A minibinder for an Lrp/AsnC family regulator

The surface covered by this binder consisted of a target helix, a neighbouring β-strand and the loop between them. The target was an Lrp/AsnC family transcriptional regulator from Sinirhodobacter huangdaonensis, and the binder had 89 residues. All structures and binding outcomes below are computed predictions, with no experimental measurements behind them.

Target sequence: MASTKLDEIDRKILAELQADGRMTNVELAKRVGISAPPCLRRVRTLEEAGFIRGYHADVNPRELGFEVQVFAMVRLQSQAEADLSAFENRCRAWPLVRECHMLNGEIDFVLKCVAPDLSTFQSFLMGELTPADNVASVKTSLVIRCAKDEPGVPFDVLEERLAKQA

Starting binder: SKLLSFEEFKKLIKEKIKEEIKNDKDIEVEIEDDDDDDDDELTITISGPKKSEKMKKLGVMIMELALKNEISVTVEPKKKLKFILKQRR

At the start, the binder's second helix lay against the target helix, with V60 on target Q122, M63 on Q122, L125 and M126, and L67 on L118 and F121. Its third strand paired with the target strand, V73 and V75 making backbone hydrogen bonds to target T140 and V138. Binder V75 and P77 rested on target T130, while L81 and F83, in the fourth strand, met target M126. Every mutation was made in the binder, on the best design so far.

1. For the K56→Y mutant, predicted affinity for the target was similar to that of the starting design. The lysine, in the second helix, had made no lasting contact, whereas the tyrosine lay against target M126. Binder V60 also reached M126, and E64 reached target Q122. An aromatic ring is a reasonable partner for methionine, but these added contacts brought no clear benefit, and the mutation was set aside.

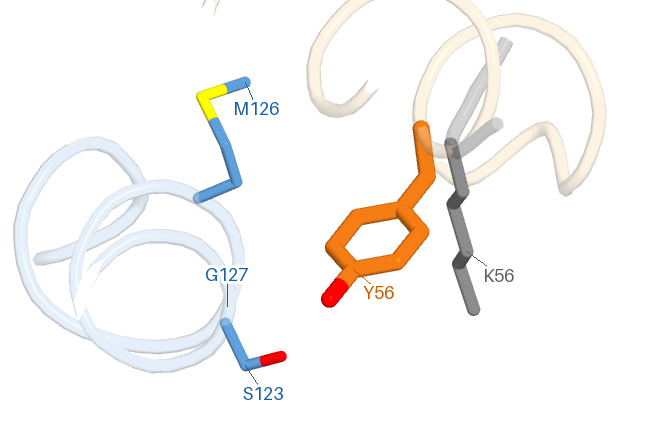
K56→Y near target S123, M126 and G127, with the old side chain gray, the new one orange and target residues blue. These views use one predicted model apiece and draw its polar contacts as dashes; the text counts only contacts that most of the models share.

2. The binder carrying V60→K and E76→H was predicted to outperform the starting design in binding the target. K60 kept the valine's contact with target Q122. In the third strand, E76 had only grazed target R75, A136 and S137, while the histidine settled against S137. Binder K78 also gained a hydrogen bond to the backbone of target A132. Closer contact along the strand and loop may have helped, though the two mutations could not be credited separately. Both were carried forward.

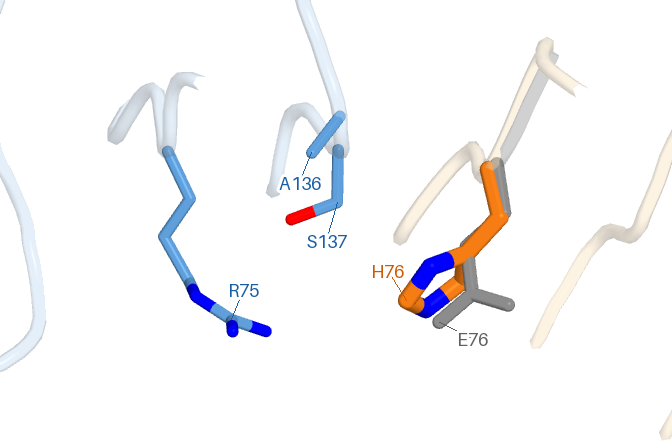
E76→H beside target R75, A136 and S137.

3. In the mutant with T74→A, V75→F and K78→E, modelled binding was far weaker than in the best design so far. No reliable bound arrangement emerged. Previously, T74 had leaned on target K139, V75 had fitted against M126 and T130 while pairing with V138, and K78 had bonded to the A132 backbone. Phenylalanine may have been too bulky for the valine's place, and glutamate cannot donate a hydrogen bond as lysine does. All three were discarded.

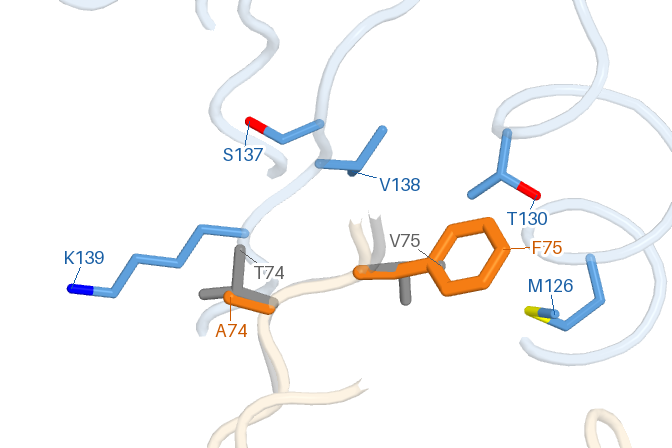
V75→F and T74→A, overlaid on the earlier design's pose, with target M126, T130, S137, V138 and K139.

4. With L67→M, K68→R and F83→L, predicted affinity was lower than that of the best design so far. M67 touched target F121 as well as L118, and R68 rested on L118, which the lysine had only brushed. However, L83 lost the phenylalanine's contact with target M126, and binder K78 lost its bond to A132. Those losses plausibly outweighed the gains along the helix, and the mutations were dropped.

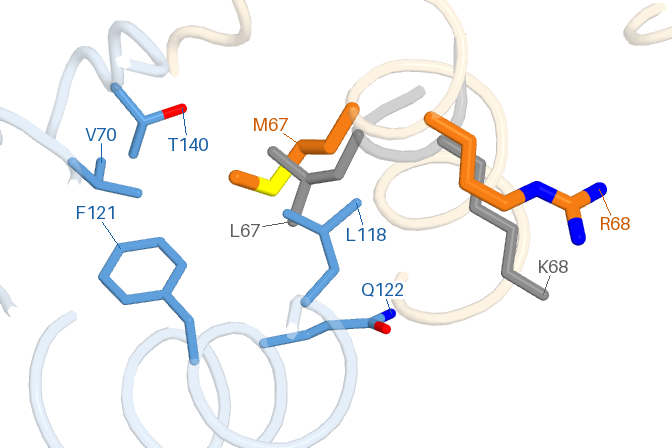
L67→M and K68→R near target V70, L118, F121, Q122 and T140.

5. The binder carrying P77→I and F83→V was predicted to fall far short of the best design so far. It could not be placed on the target with confidence. P77 had sat on target T130, and F83 on M126. Replacing proline frees the loop backbone, and valine has much less reach than phenylalanine, so either change could have loosened this end of the interface. Neither was kept.

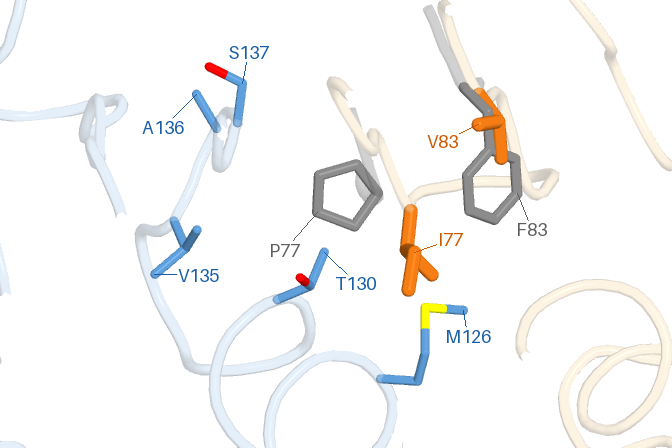
P77→I and F83→V near target M126, T130, V135, A136 and S137.

6. In the mutant with E64→Y, K68→I and V75→N, the computed association was far weaker than in the best design so far. Its position on the target was uncertain. E64 and K68 had made only glancing contact with the target helix, whereas V75 had been tucked against target M126 and T130. A polar amide in that largely nonpolar spot was a likely problem, although it was not tested alone. The mutant was abandoned.

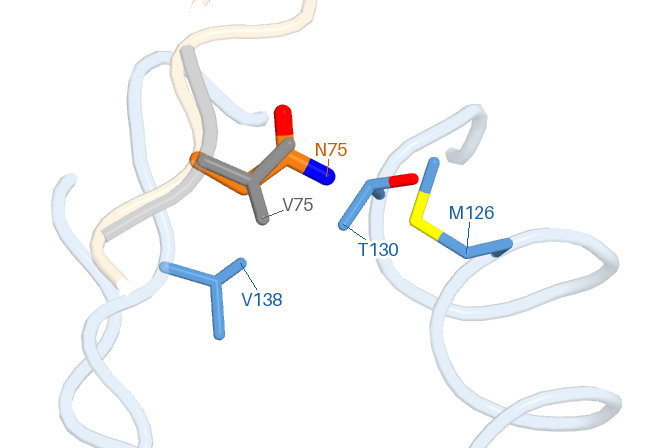
V75→N, overlaid on the earlier design's pose, with target M126, T130 and V138.

7. For the E15→K mutant, predicted affinity was about level with that of the best design so far. This position lay in the binder's first helix, and neither side chain made sustained contact with the target. That probably explains why reversing the charge mattered so little. E15 was retained.

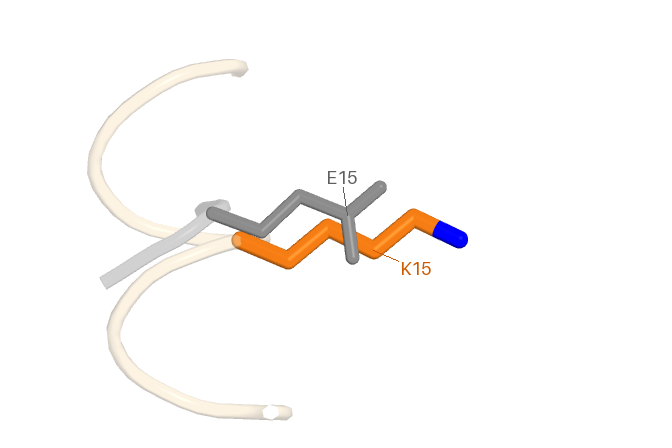
E15→K, with no target residue close enough to be drawn.

8. The binder carrying M63→G was predicted to bind the target better than the best design so far. Methionine had pressed against target Q122, L125 and M126, while glycine hardly reached Q122. Yet binder K60 now lay against target S119 and made hydrogen bonds to both S119 and S123. Glycine usually destabilizes a helix, but removing a bulky side chain may have let the two helices settle into a better fit. The mutation was carried forward.

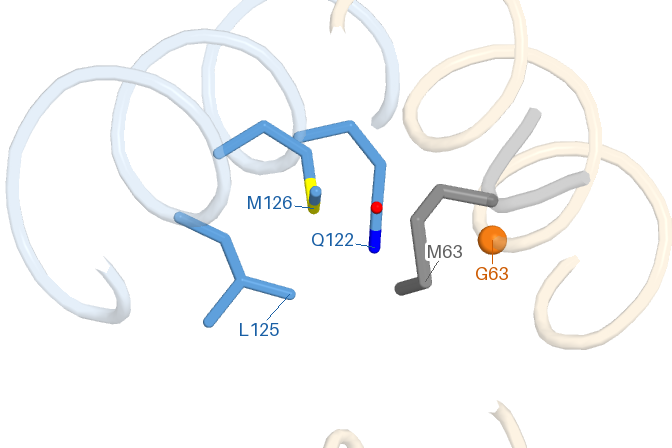
M63→G opposite target Q122, L125 and M126.

9. In the E64→N mutant, modelled binding was weaker than in the best design so far. By this stage, E64 lay against target L118, S119 and Q122, and the shorter asparagine only skimmed them. Binder K60 also lost its hold on S119. New contacts, from K60 to target S123 and from the G63 backbone to Q122, evidently did not compensate. This single mutation suggested that glutamate's length, its charge or both mattered here, and E64 stayed.

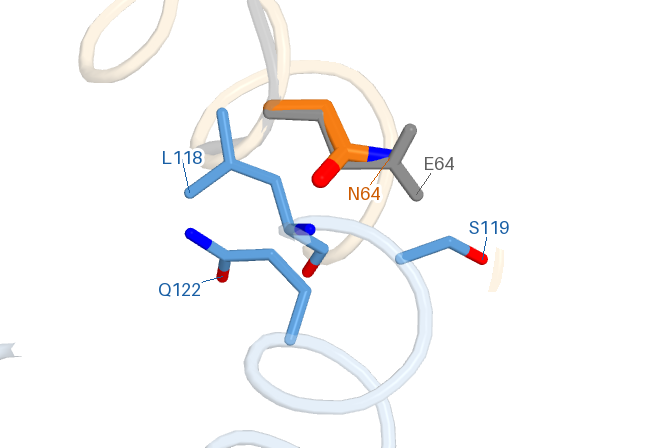
E64→N beside target L118, S119 and Q122.

10. With K56→E, K60→R and E64→D, predicted affinity fell below that of the best design so far. E56, like the lysine before it, made little contact. R60 lay across target Q122, S123 and M126 but lacked the lysine's hydrogen bonds to S119 and S123. D64 kept the negative charge yet scarcely reached target L118, S119 and Q122. Preserving charge at 60 and 64 thus did not preserve their contacts, and all three were discarded.

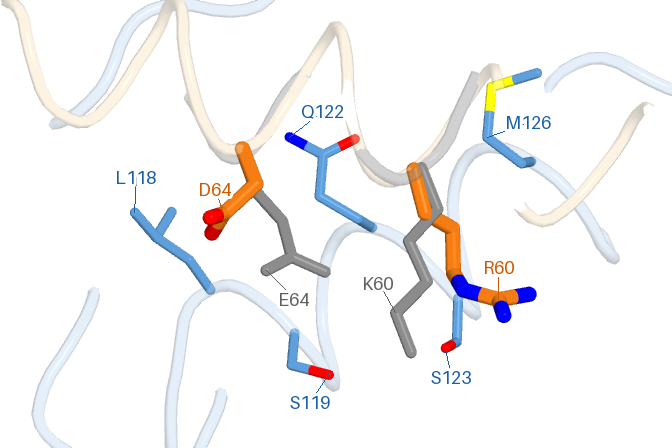
K60→R and E64→D along target L118, S119, Q122, S123 and M126.

11. The binder carrying S72→T and K78→R was predicted to surpass the best design so far. T72, like the serine, only brushed target K139, T140 and S141. K78 had bonded to the backbone of A132 alone, but R78 hydrogen-bonded to the backbone of target T130, P131, A132 and V135 and rested on target Q77. Arginine's several donor groups suit a loop with exposed carbonyl oxygens, making it the likelier, though unproven, source of the gain. Both mutations were kept.

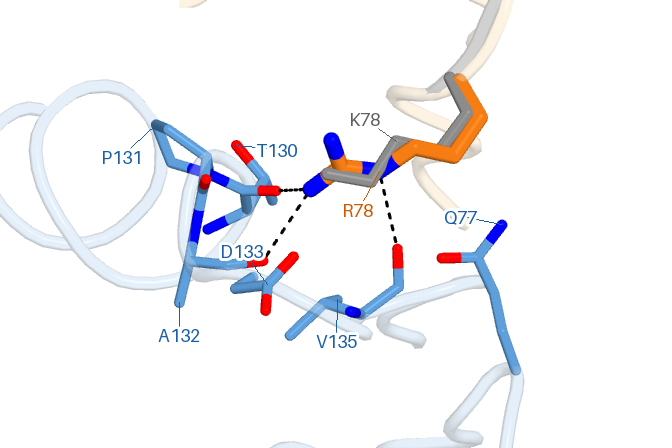
K78→R beside target Q77, T130, P131, A132, D133 and V135.

12. In the mutant with E64→G, H76→Y and R78→L, computed binding was weaker than in the best design so far. Y76 preserved the histidine's contact with target S137, but G64 gave up most of the glutamate's contact with the target helix. L78 touched target Q77 and A136, yet its hydrocarbon side chain could replace none of the arginine's hydrogen bonds. The losses at 64 and 78 offered the simplest explanation, and the mutant was dropped.

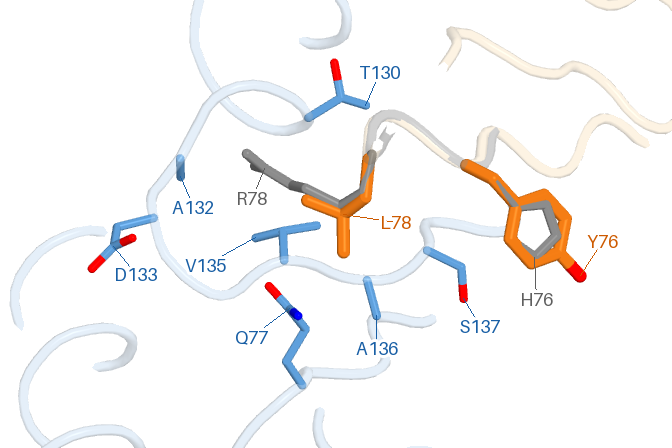
R78→L and H76→Y near target Q77, T130, A132, D133, V135, A136 and S137.

13. With K60→Y and R78→L, predicted affinity was far lower than that of the best design so far. Y60 covered target Q122, S123 and M126, and L78 met target Q77, V135 and A136, so both still touched the surface. However, the hydrogen bonds from K60 to the two serines and from R78 to the loop were all gone. Nonpolar contact appeared to be a poor substitute when both sets were lost together. Neither mutation was kept.

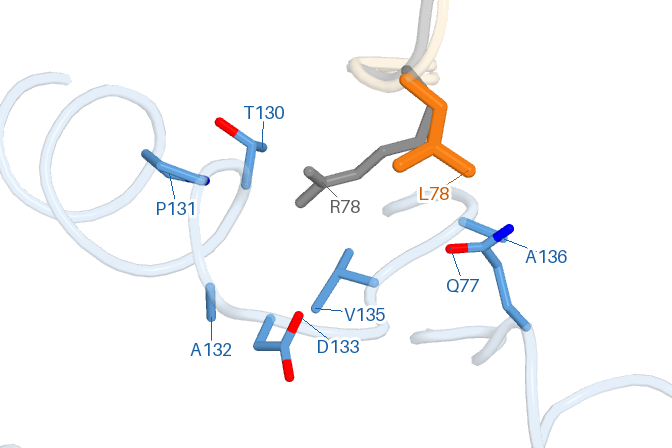
R78→L near target Q77, T130, P131, A132, D133, V135 and A136.

14. The binder carrying K68→R and P77→E was predicted to bind less well than the best design so far. R68 remained at the fringe of target L118, but E77 lost the proline's close fit against target T130. Binder R78 lost its bonds to target T130 and P131, and E64 slipped off Q122. Proline's rigidity may have helped aim the neighbouring arginine at the target loop. Both mutations were set aside.

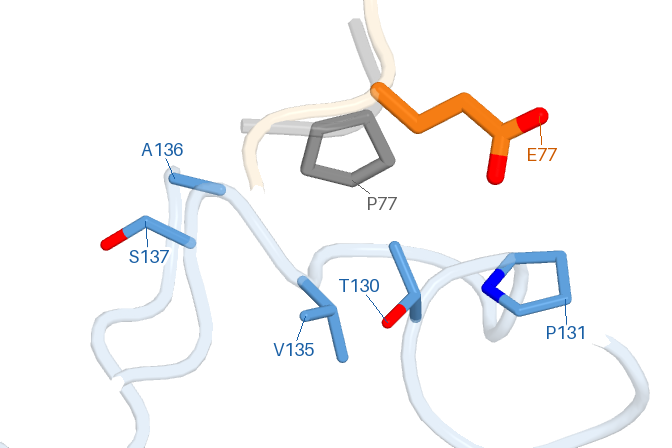
P77→E near target T130, P131, V135, A136 and S137.

15. In the mutant with E64→L, L67→M and R78→P, modelled binding was far weaker than in the best design so far. No dependable complex was obtained. E64 and L67 had together covered target L118, S119, F121 and Q122, and R78 had gripped the target loop. Proline cannot donate those hydrogen bonds, but with both regions altered, the cause could not be narrowed to one residue. All three were discarded.

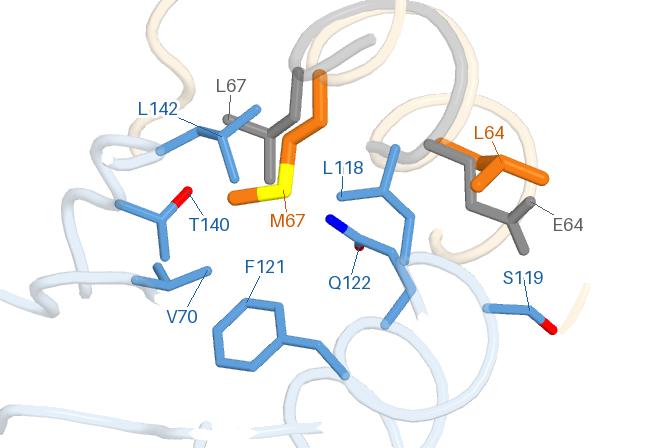
L67→M and E64→L near target V70, L118, S119, F121, Q122, T140 and L142.

16. With K56→Y, E70→R and K79→P, predicted affinity was higher than that of the best design so far. Where the lysine had hardly reached target M126, Y56 lay on M126 and S123 and hydrogen-bonded to S123. R70 kept the glutamate's contact with target I144, loop position 79 remained clear of the target, and binder R78 lost its bond to T130. The tyrosine had made little difference in mutant 1, so its new hydrogen bond may have depended on the intervening changes, or the other two mutations may have contributed. All three were carried forward.

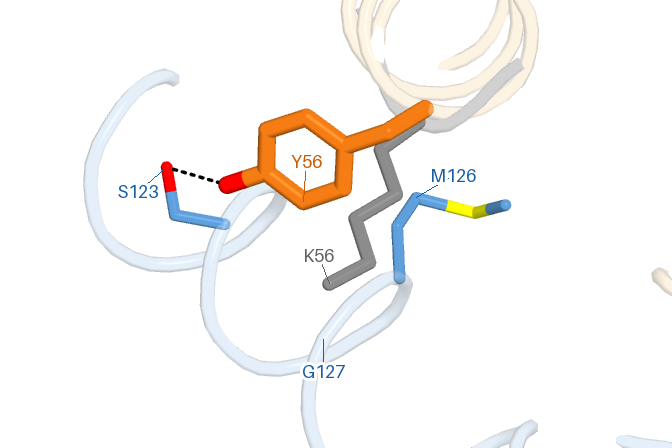
K56→Y beside target S123, M126 and G127.

17. The binder carrying K60→V was predicted to roughly match the best design so far. Valine touched target Q122 and M126 but gave up the lysine's hydrogen bonds to S119 and S123, and binder E64 lost contact with Q122. Nonpolar contact with M126 may have offset these losses, though the contacts did not fully explain the result. Lysine was retained, but it appeared dispensable in this setting.

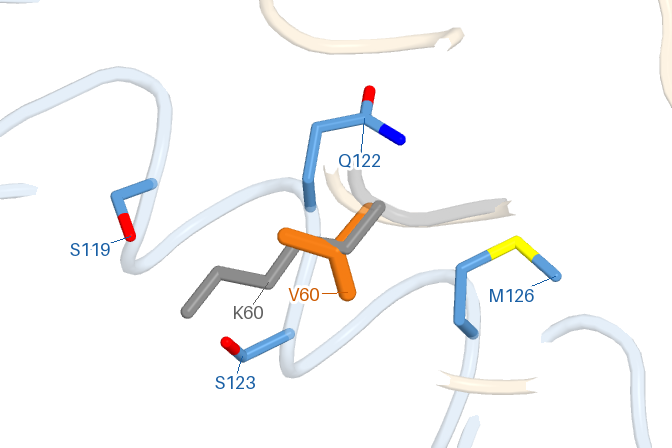
K60→V beside target S119, Q122, S123 and M126.

The best design overall was mutant 16, which had a confidently modelled interface and was predicted to bind far better than the starting design. It carried K56→Y, V60→K, M63→G, E70→R, S72→T, E76→H, K78→R and K79→P.

Final binder: SKLLSFEEFKKLIKEKIKEEIKNDKDIEVEIEDDDDDDDDELTITISGPKKSEKMYKLGKMIGELALKNRITVTVHPRPKLKFILKQRR

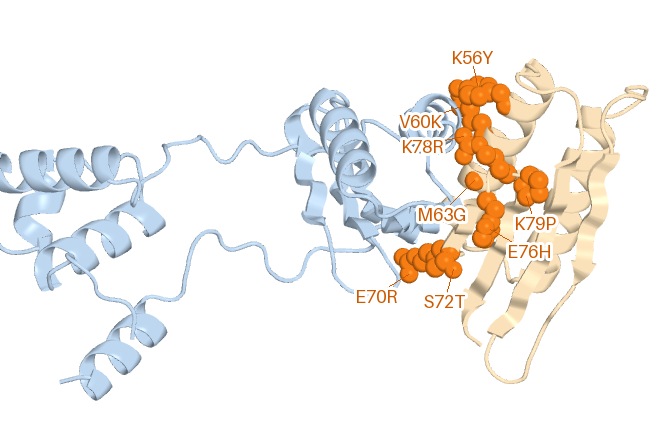
The whole final complex, with the target pale blue, the binder pale orange and side chains that differ from the start as orange spheres.

Along the target helix, the predictions favored glycine over methionine at binder position 63 and a full-length glutamate at 64, against target L118, S119 and Q122. These preferences had support from single mutations. Position 60 accepted either lysine bonding to the target serines or, in the final setting, a compact valine. Tyrosine at 56 suited target S123 and M126 once other changes were present, and leucine at 67 covered L118 and F121.

Along the target strand and loop, the favored designs kept backbone pairing through binder V73 and V75, with H76 on target S137, a rigid P77 on T130, and R78 donating hydrogen bonds to the loop backbone. Binder L81 and F83 supplied nonpolar contact with target M126.

The predictions argued against shortening the side chain at 64 and, on evidence from combined mutations only, against a bulky or polar residue at 75, replacing the proline at 77, a side chain unable to donate hydrogen bonds at 78, or a smaller residue at 83.